# Fitting a nanobody to an oxidoreductase surface

How does a binder grip a surface that mixes charge, grease and bare backbone? Our site, on a bacterial pyruvate/ketoisovalerate oxidoreductase catalytic domain-containing protein, sets arginines and tyrosines beside glycine-rich and proline-rich loops. Covering such a surface means displacing water, and any polar group that gets buried needs a new partner.

The binder is a nanobody, with three variable loops (CDR1, CDR2 and CDR3) on a supporting framework. Every structure here, and every gain, loss or tie, is computed rather than measured.

Target sequence: MGTTNVLFAGVGGQGIILASKILTKCAFVSGYRVKESELHGMAQRGGSVTSHVRFGEEIYSPLIQRGKADFLIALEELEGLRYAYYLKPHGKVILNRKKVKPSFMNPSCAPYPDDVATQLTSMDFDVDTVNAFEIANDLGNPKMENITVMGVLSRYLPFIISVWERVIKESVPAKTIDINLTAFRKGRDCAGGKG

Starting nanobody: QVQLQESGGGSVQAGGSLRLSCVASGSGFGILRSDWYRQAPGKQRELVAGITDNGITDYGDFVKGRFTISRDNAKNTVYLQMDSLKPEDTAVYYCAALILLSSGIVRKYWGHGTQVTVSS

Predicted structure:
């Protein structure tokens, strides 16, 4: 059995830490060894955030080496391009269609990129897109973006649905359990989608 | 267009230090990530260090705390402080940057390299 390397990328405030903790717990209760590490940039608001999650039979380091990620979970489109170098050849990208311009970006910089999914596909990555903000907003709570994206990821990992749903129930505020489970299930329905 | 220019290479004795600089020039671009690579004769190019525009760093395994990458975004400059140099660090050191172009395309650019030679 090998190691599965999942890299989360996005900006502060997108719930990356909760998403990576949910994955970590799912791997642990499913009997895998698991390590995680969270990295933040110098700019704390709107700045780049990553979380590394590795699970398998033996894990010696929490950090994914470049070119070794099986999955890139990009909650923000520019961050997907920024971290694509971590992916294995033909690696899987789950791309949330969300654009958040970093507050520290030089004002004379080029405009925010268009066609991120197309650029990632042209690099020979396997890209699923999801508009998780639209899904979460239609459910009445746009903060459910991260859980919606986790629903997409869940179709590609070896954990059974009941484990995912139990861990979600244990990880979110009690008043939000039902809407989070709904967002998760809608995300599962989006797997394999193209935007 | 965008050009990367390295400087600060040279010869030092084992145990010595060098500081490399890489300046990105041009207009209408943003730097998402800057890297240092090295290539010794007959070997494959390997990552030394990388840094994002907001300060997230990573290092090649062989660095083991001896090198430090840093950046000055106002000057479009990235630095590599190399301490405790060993003869096996002898290589051409290349700057690379992940650049967001005005077209919206993200592309990797390379500098021309600077020689570092460490004598025993």
């Amino acid at each position: 059995m090998g190691t599965t390397n999942v890299l989360f990328a996005g900006v502060g405030g997108q719930g990356i830490i909760l998403a990576s903790k949910i994955l970590t717990k799912c791997a642990f209760v499913s009997g895998y060894r698991v390590k995680e590490s969270e990295l933040h940039g110098m700019a704390q608001r709107g700045g780049s955030v990553t979380s590394h999650v590795r699970f398998g039979e033996e894990i010696y380091s929490p950090l994914i080496q470049r070119g070794k990620a099986d999955f890139l979970i990009a909650l923000e489109e520019l961050e997907g391009l920024r971290y694509a170098y971590y992916l294995k050849p033909h690696g899987k990208v789950i791309l949330n269609r969300k654009k958040v311009k970093p507050s520290f970006m030089n004002p004379s910089c080029a405009p925010y990129p268009d066609d991120v999914a197309t650029q990632l596909t042209s690099m020979d990555f396997d890209v699923d897109t999801v508009n998780a903000f639209e899904i979460a907003n239609d459910l009445g709570n746009p903060k459910m973006e991260n859980i919606t994206v986790m629903g997409v990821l869940s179709r590609y990992l070896p954990f059974i649905i009941s484990v995912w749903e139990r861990v979600i129930k244990e990880s979110v505020p009690a008043k939000t359990i039902d809407i989070n489970l709904t967002a998760f299930r809608k995300g599962r329905d989006c797997a394999g989608g193209k935007g | 267009q965008v050009q990367l220019q390295e400087s600060g290479g040279g010869s030092v004795q084992a145990g010595g230090s060098l500081r490399l600089s890489c300046v990105a020039s041009g207009s209408g671009f943003g730097i998402l990530r800057s890297d240092w690579y090295r290539q010794a004769p007959g070997k494959q190019r390997e990552l030394v260090a990388g840094i994002t525009d907001n300060g997230i760093t990573d290092y090649g395994d062989f660095v083991k705390g001896r090198f430090t990458i840093s950046r000055d975004n106002a000057k479009n400059t990235v630095y590599l402080q190399m301490d405790s140099l060993k003869p096996e660090d002898t290589a051409v050191y290349y700057c690379a940057a992940l650049i967001l172009l005005s077209s919206g395309i993200v592309r990797k650019y390379w500098g021309h390299g600077t020689q570092v030679t460490v004598s025993s």

Residues are numbered sequentially along each chain, without an antibody numbering scheme. Each trial makes its swaps in the nanobody and is compared with the best design so far.

## Trial 1: Positions 54 and 108

Q: Asn54 in CDR2 rests against the target's Gly41, Ser48 and Phe104 and shares a backbone hydrogen bond with its Met42. Lys108 in CDR3 lies on target Tyr85. What if we change asparagine 54 to serine and lysine 108 to leucine?

A: Predicted binding is about the same, so neither swap is kept. Ser54 retains only the backbone bond, and Leu108 has no lasting contact. The lost packing may be worth little, or the swaps may offset each other.

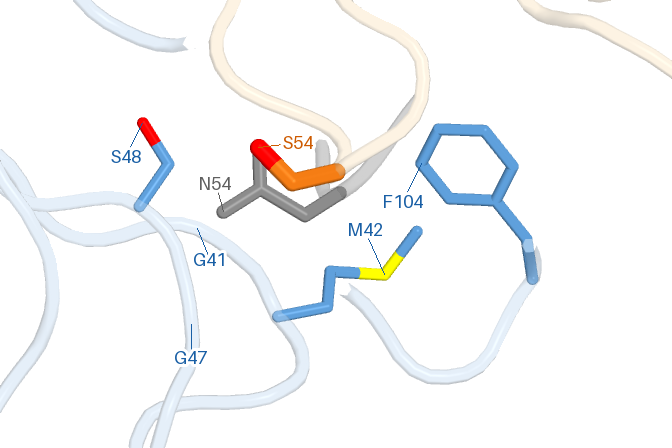
Asparagine 54 to serine near Gly41, Met42, Ser48 and Phe104, with the old side chain gray, the new one orange and target residues blue. Here and below, any dashes link polar atoms that lie close in one sampled model; some don't hold up in repeat predictions, and the text doesn't count them.

## Trial 2: Positions 54 and 104

Q: The backbone of Gly104 in CDR3 hydrogen-bonds to target Gln119, while Asn54 sits by the target's Gly41 and Phe104. What comes of asparagine 54 to histidine with glycine 104 to glutamine?

A: The pair is predicted to impair binding and is dropped. The model gives no reliable placement for this nanobody, so contacts cannot tell us which swap matters.

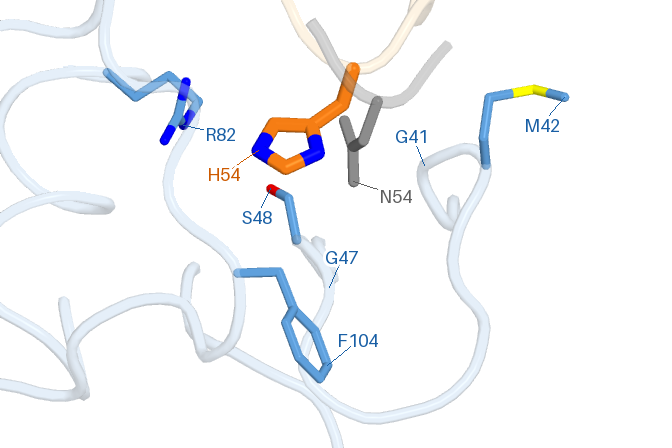
Asparagine 54 to histidine, near the target's Gly41, Met42, Ser48 and Phe104.

## Trial 3: Position 54

Q: With Asn54 still against the target's Gly41, Ser48 and Phe104, what does asparagine 54 to tryptophan do?

A: It is predicted to improve binding, and we carry it forward. Trp54 keeps the backbone bond to target Met42 and spreads over the target's Ala43, Gly47, Ser48, Pro102 and Phe104. A broad, flat ring probably suits this patch, where small residues leave room beside nonpolar rings.

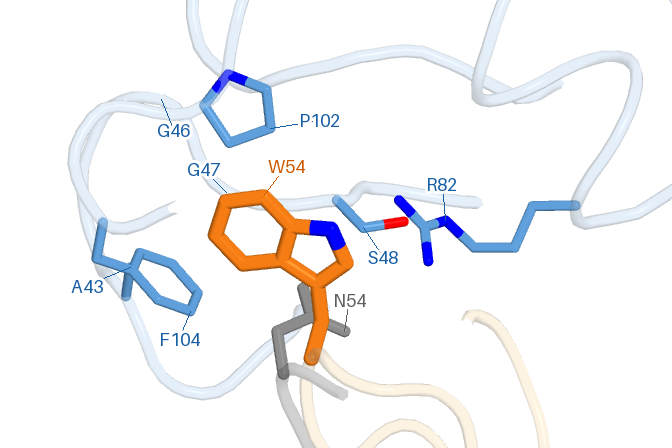
Asparagine 54 to tryptophan, among the target's Ala43, Gly47, Ser48, Pro102 and Phe104.

## Trial 4: Positions 28 and 105

Q: Gly28 in CDR1 has no regular partner, and Ile105 in CDR3 leans on target Gln119. How about glycine 28 to serine and isoleucine 105 to lysine?

A: This design is predicted to bind better, and both swaps stay. Ser28 grazes the target's Ser108 and Cys109, while Lys105 only brushes its Gln119. Such light contacts neither explain the gain nor assign it to one swap.

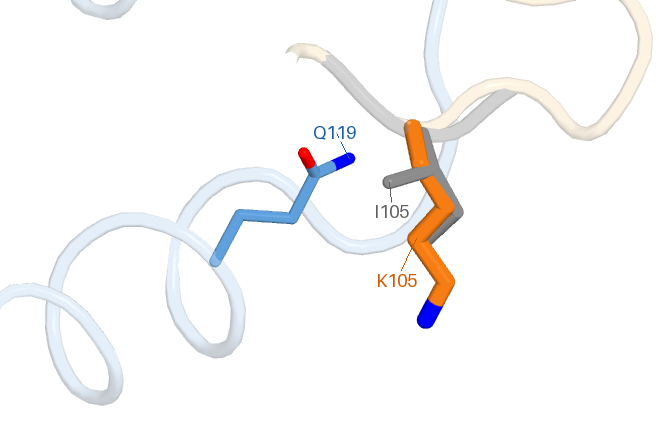
Isoleucine 105 to lysine, beside target Gln119.

## Trial 5: Position 58

Q: Asp58 in CDR2 forms a salt bridge with target Arg66 and a hydrogen bond with target Tyr86. What follows from aspartate 58 to serine?

A: Predicted binding hardly moves, and Asp58 stays. Serine loses both interactions and only skims the arginine. The bridge may be dispensable because the nanobody's Asp35 also pairs with that residue.

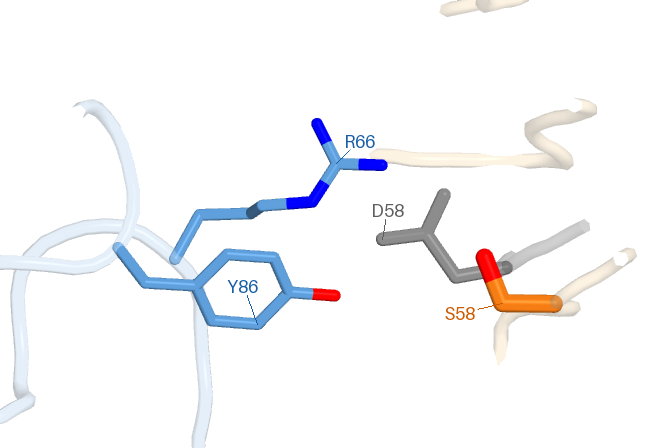
Aspartate 58 to serine, near the target's Arg66 and Tyr86.

## Trial 6: Position 53

Q: Asp53 in CDR2 makes a salt bridge with target Arg82 and packs against target Phe104. How does aspartate 53 to proline fare?

A: It is predicted to bind worse and is set aside. Pro53 just grazes the arginine. The nanobody's Thr52 also loses target Arg82, and its Trp54 loses target Pro102. Proline likely both removes a useful charge and reshapes the loop.

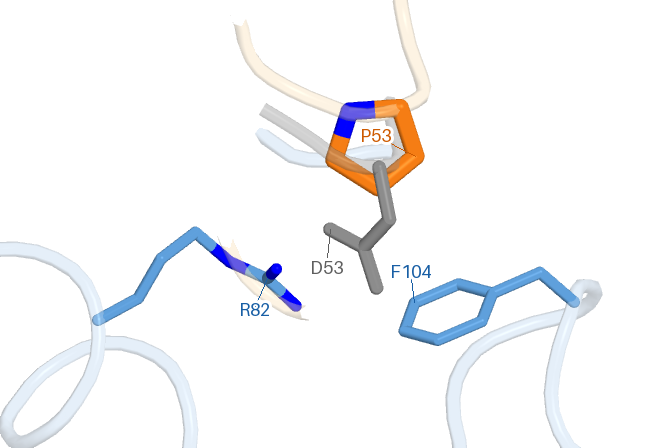
Aspartate 53 to proline, near the target's Arg82 and Phe104.

## Trial 7: Position 107

Q: Arg107 in CDR3 makes no sustained contact with the target. What happens with arginine 107 to lysine?

A: The swap is predicted to be neutral and is not adopted. Lys107 also stays clear, although the nanobody's Ser28 now packs on target Cys109. Trading like charges away from the interface plausibly changes little.

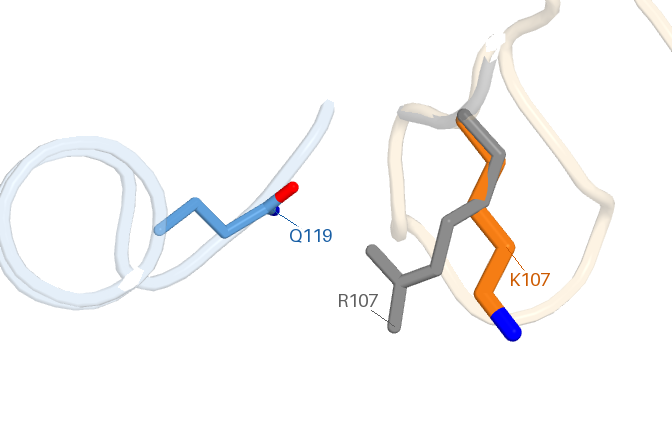
Arginine 107 to lysine, shown with target Gln119.

## Trial 8: Position 54

Q: Trp54 covers the target's Gly47, Ser48, Pro102 and Phe104. What does tryptophan 54 to tyrosine bring?

A: The prediction is a tie, so tryptophan remains. Tyr54 keeps the backbone bond to target Met42 and trades target Pro102 for Arg82, while the nanobody's Ile56 slips off target Ser48. Another aromatic ring seems able to do the same job.

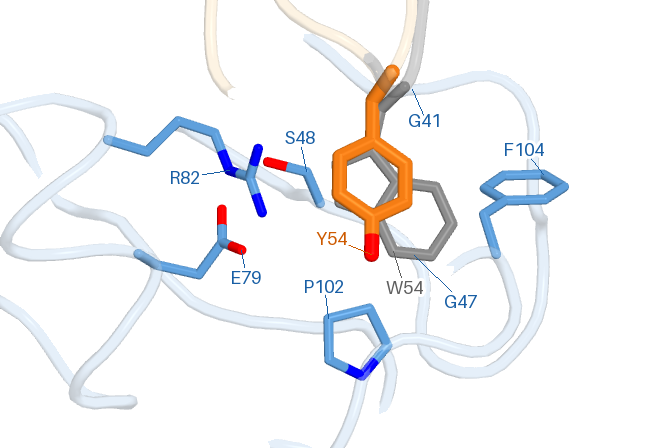
Tryptophan 54 to tyrosine, among the target's Gly47, Ser48, Arg82, Pro102 and Phe104.

## Trial 9: Positions 30 and 105

Q: Gly30 in CDR1 lightly touches target Ala110, as Lys105 does target Gln119. What if we change glycine 30 to proline and lysine 105 to glutamate?

A: The result is predicted to bind far worse, and we discard it. No dependable bound structure emerges. Proline could distort CDR1, or glutamate could repel the target's Asp115, but this trial cannot separate the two.

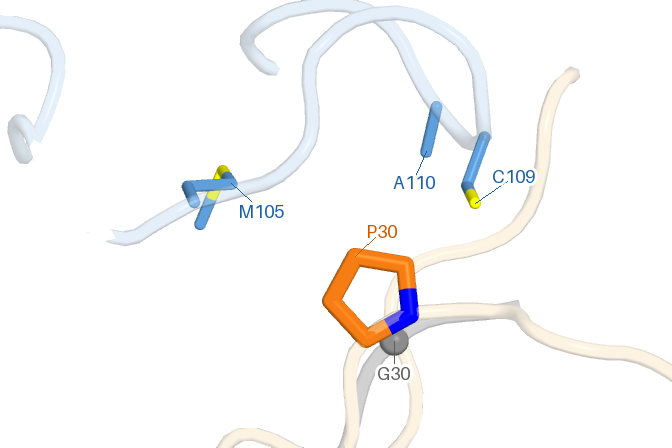
Glycine 30 to proline, near the target's Met105, Cys109 and Ala110.

## Trial 10: Position 30

Q: Gly30 still sits at the edge of target Ala110. What about glycine 30 to isoleucine?

A: The swap is predicted to improve binding and joins the best design so far. Ile30 nestles against the target's Met105, Cys109 and Ala110, and the nanobody's Ser28 settles onto that cysteine too. A branched hydrocarbon probably covers a greasy patch that glycine leaves open.

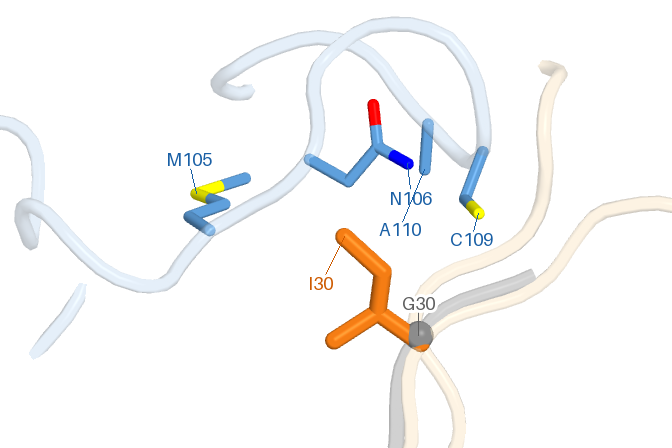
Glycine 30 to isoleucine, near the target's Met105, Asn106, Cys109 and Ala110.

## Trial 11: Positions 29 and 35

Q: In CDR1, Phe29 brushes target Cys109 and Asp35 forms a salt bridge with target Arg66. What comes of phenylalanine 29 to glycine with aspartate 35 to glutamate?

A: Together they are predicted to impair binding, so both are dropped. Each position keeps its contact. The nanobody's Ser28 leaves target Cys109, while its Leu32 and Trp54 gain packing on target Arg82 and Gly46, respectively. These mixed changes offer no clear cause.

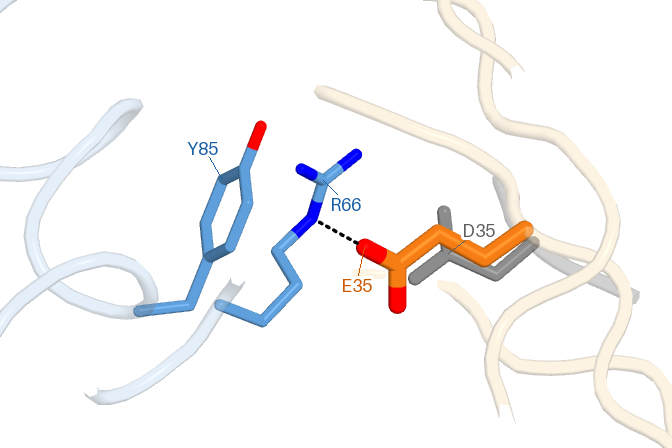
Aspartate 35 to glutamate, near the target's Arg66 and Tyr85.

## Trial 12: Positions 33 and 105

Q: Arg33 in CDR1 lies on target Tyr85, close to the like-charged target Arg66. Lys105 now packs on the target's Gln119 and forms a salt bridge with its Asp115. How do arginine 33 to glycine and lysine 105 to histidine fare?

A: The nanobody is predicted to bind better, and both swaps go forward. Gly33 has no persistent contact, and His105 keeps the glutamine but loses the bridge. Relief from repulsion between the arginines is a plausible reason, though neither swap is tested alone.

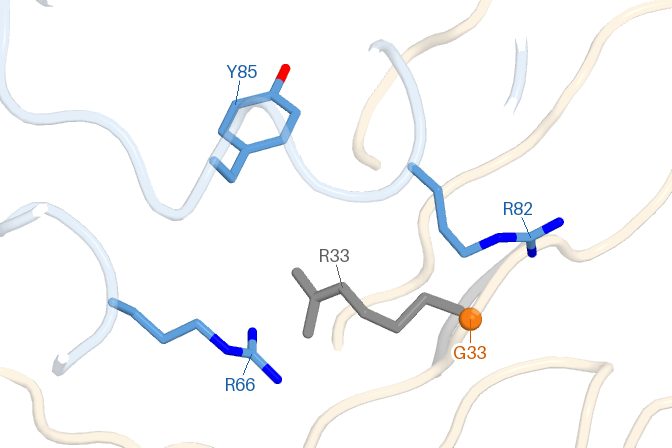
Arginine 33 to glycine, near the target's Arg66, Arg82 and Tyr85.

## Trial 13: Positions 54 and 58

Q: Trp54 spans the target's Gly46, Gly47, Ser48, Pro102 and Phe104, and Asp58 bonds to its Arg66 and Tyr86. What follows from tryptophan 54 to phenylalanine and aspartate 58 to glutamate?

A: Predicted binding holds level, and we keep neither swap. Phe54 exchanges target Gly46 for Arg82, while Glu58 preserves both bonds and adds packing on the tyrosine. Keeping a ring and an acid apparently preserves what matters.

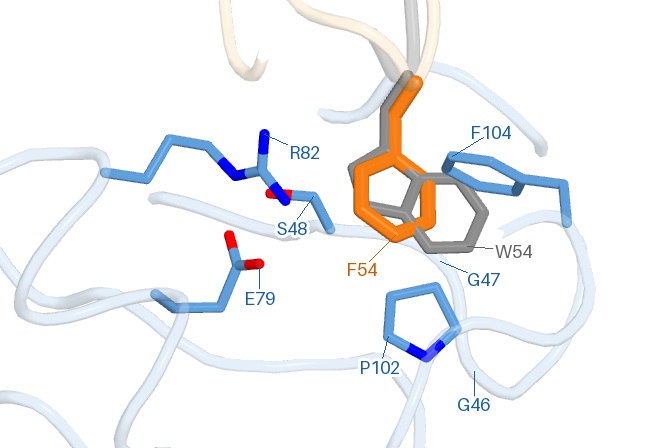
Tryptophan 54 to phenylalanine, among the target's Gly46, Gly47, Ser48, Arg82, Pro102 and Phe104.

## Trial 14: Position 108

Q: Lys108 rests on target Tyr85, with its positive charge near target Arg66. What does lysine 108 to glutamate do?

A: It is predicted to bind far worse, so lysine stays. Glu108 makes no stable contact. Leucine also loses the tyrosine in trial 1, alongside another swap, without a net penalty. That suggests the negative charge itself is unwelcome, though the contacts do not show why.

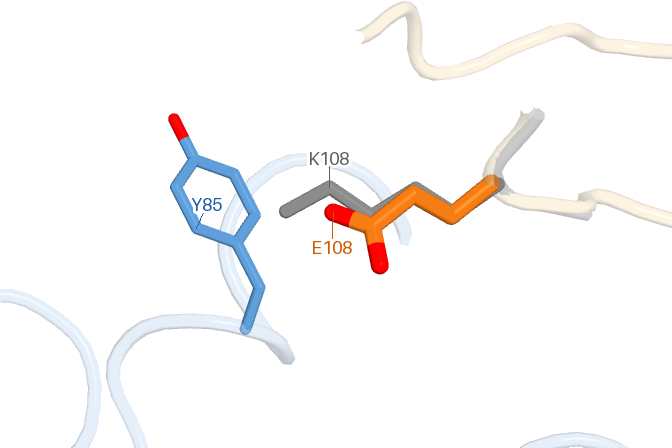
Lysine 108 to glutamate, beside target Tyr85.

## Trial 15: Position 98

Q: Leu98 in CDR3 presses against the target's Arg82 and Tyr85. How about leucine 98 to valine?

A: Valine is predicted to improve binding and is retained. It touches just the tyrosine, but the nanobody's Leu32 gains packing on target Arg82, and its Lys108 gains a backbone hydrogen bond to target Tyr85. The shorter side chain may let its neighbours settle closer.

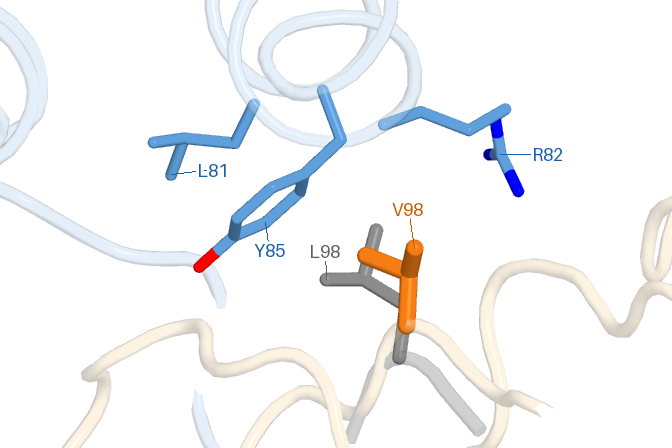
Leucine 98 to valine, near the target's Leu81, Arg82 and Tyr85.

## Trial 16: Position 50

Q: Gly50 in CDR2 only just reaches target Arg66. What happens with glycine 50 to tryptophan?

A: The design is predicted to bind far worse and is discarded. Trp50 meets target Tyr83, and the nanobody's Trp54 picks up target Gly46. However, the nanobody's Leu47 and Asp58 lose target Arg66, its Thr52 loses target Arg82, and its Lys108 ends up near Arg66's like charge. The bulky ring probably pushes a close-fitting region out of place.

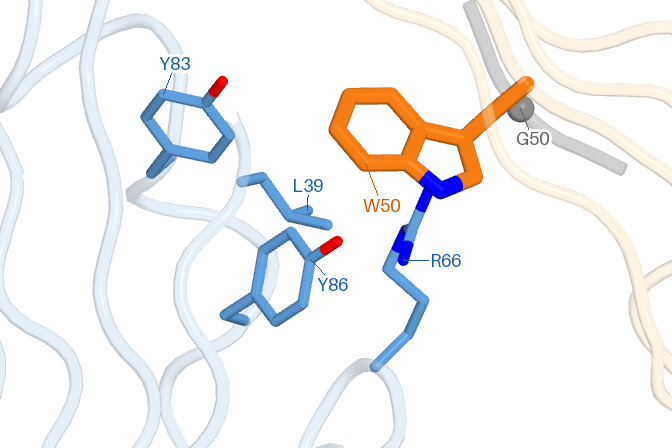
Glycine 50 to tryptophan, among the target's Leu39, Arg66, Tyr83 and Tyr86.

## Trial 17: Positions 32 and 104

Q: Leu32 in CDR1 packs on the target's Leu78 and Arg82, with a backbone hydrogen bond to the latter. Gly104 bonds through its backbone to target Gln119. What if we change leucine 32 to threonine and glycine 104 to serine?

A: The pair is predicted to impair binding and is not kept. Both hydrogen bonds survive, but Thr32 no longer reaches target Leu78. Lost hydrophobic contact could be responsible. So could replacing Gly104, which is also swapped in the unfavorable pair of trial 2.

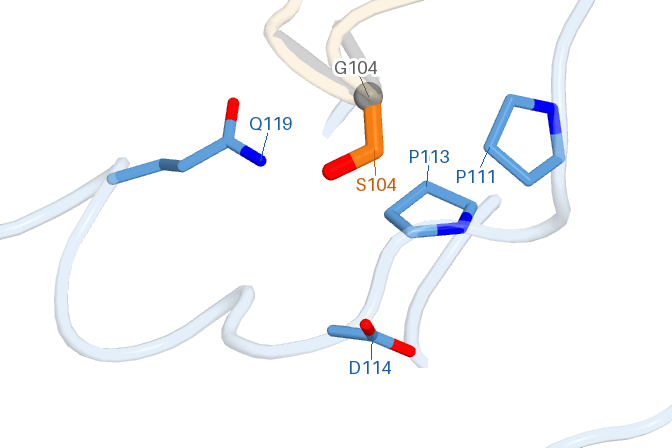
Glycine 104 to serine, near the target's Pro111, Pro113, Asp114 and Gln119.

## What this target wants

The best design overall comes from trial 15. It carries Ser28, Ile30, Gly33, Trp54, Val98 and His105, has a confidently modelled interface, and is predicted to bind far better than the starting nanobody.

Final nanobody: QVQLQESGGGSVQAGGSLRLSCVASGSSFIILGSDWYRQAPGKQRELVAGITDWGITDYGDFVKGRFTISRDNAKNTVYLQMDSLKPEDTAVYYCAAVILLSSGHVRKYWGHGTQVTVSS

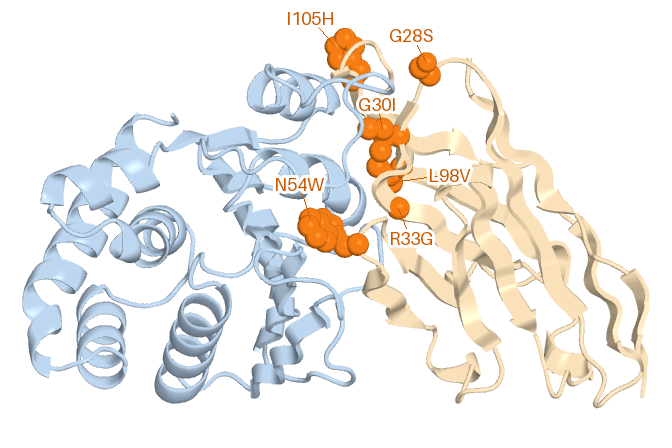
The whole final complex, with the target pale blue, the nanobody pale orange and side chains that differ from the start as orange spheres.

The predictions favor an aromatic ring at nanobody position 54, over the target's Gly47, Ser48 and Phe104, with tryptophan and tyrosine about equal. They also favor isoleucine at 30, against the target's Met105, Cys109 and Ala110, and a compact valine at 98, on its Tyr85.

Around these, the modelled nanobody pairs Asp53 with target Arg82, and Asp35 and the more replaceable Asp58 with target Arg66. Its Leu32, Ile56, Leu100 and Val106 supply nonpolar packing, while the backbones of its Gly104 and Val106 hold target Gln119.

On the nanobody, the predictions argue against bulk at 50, proline at 53 and glutamate at 108. More tentatively, since the evidence comes from paired swaps, they favor keeping Leu32 and Gly104 and avoiding a positive charge at 33, beside the target's Arg66.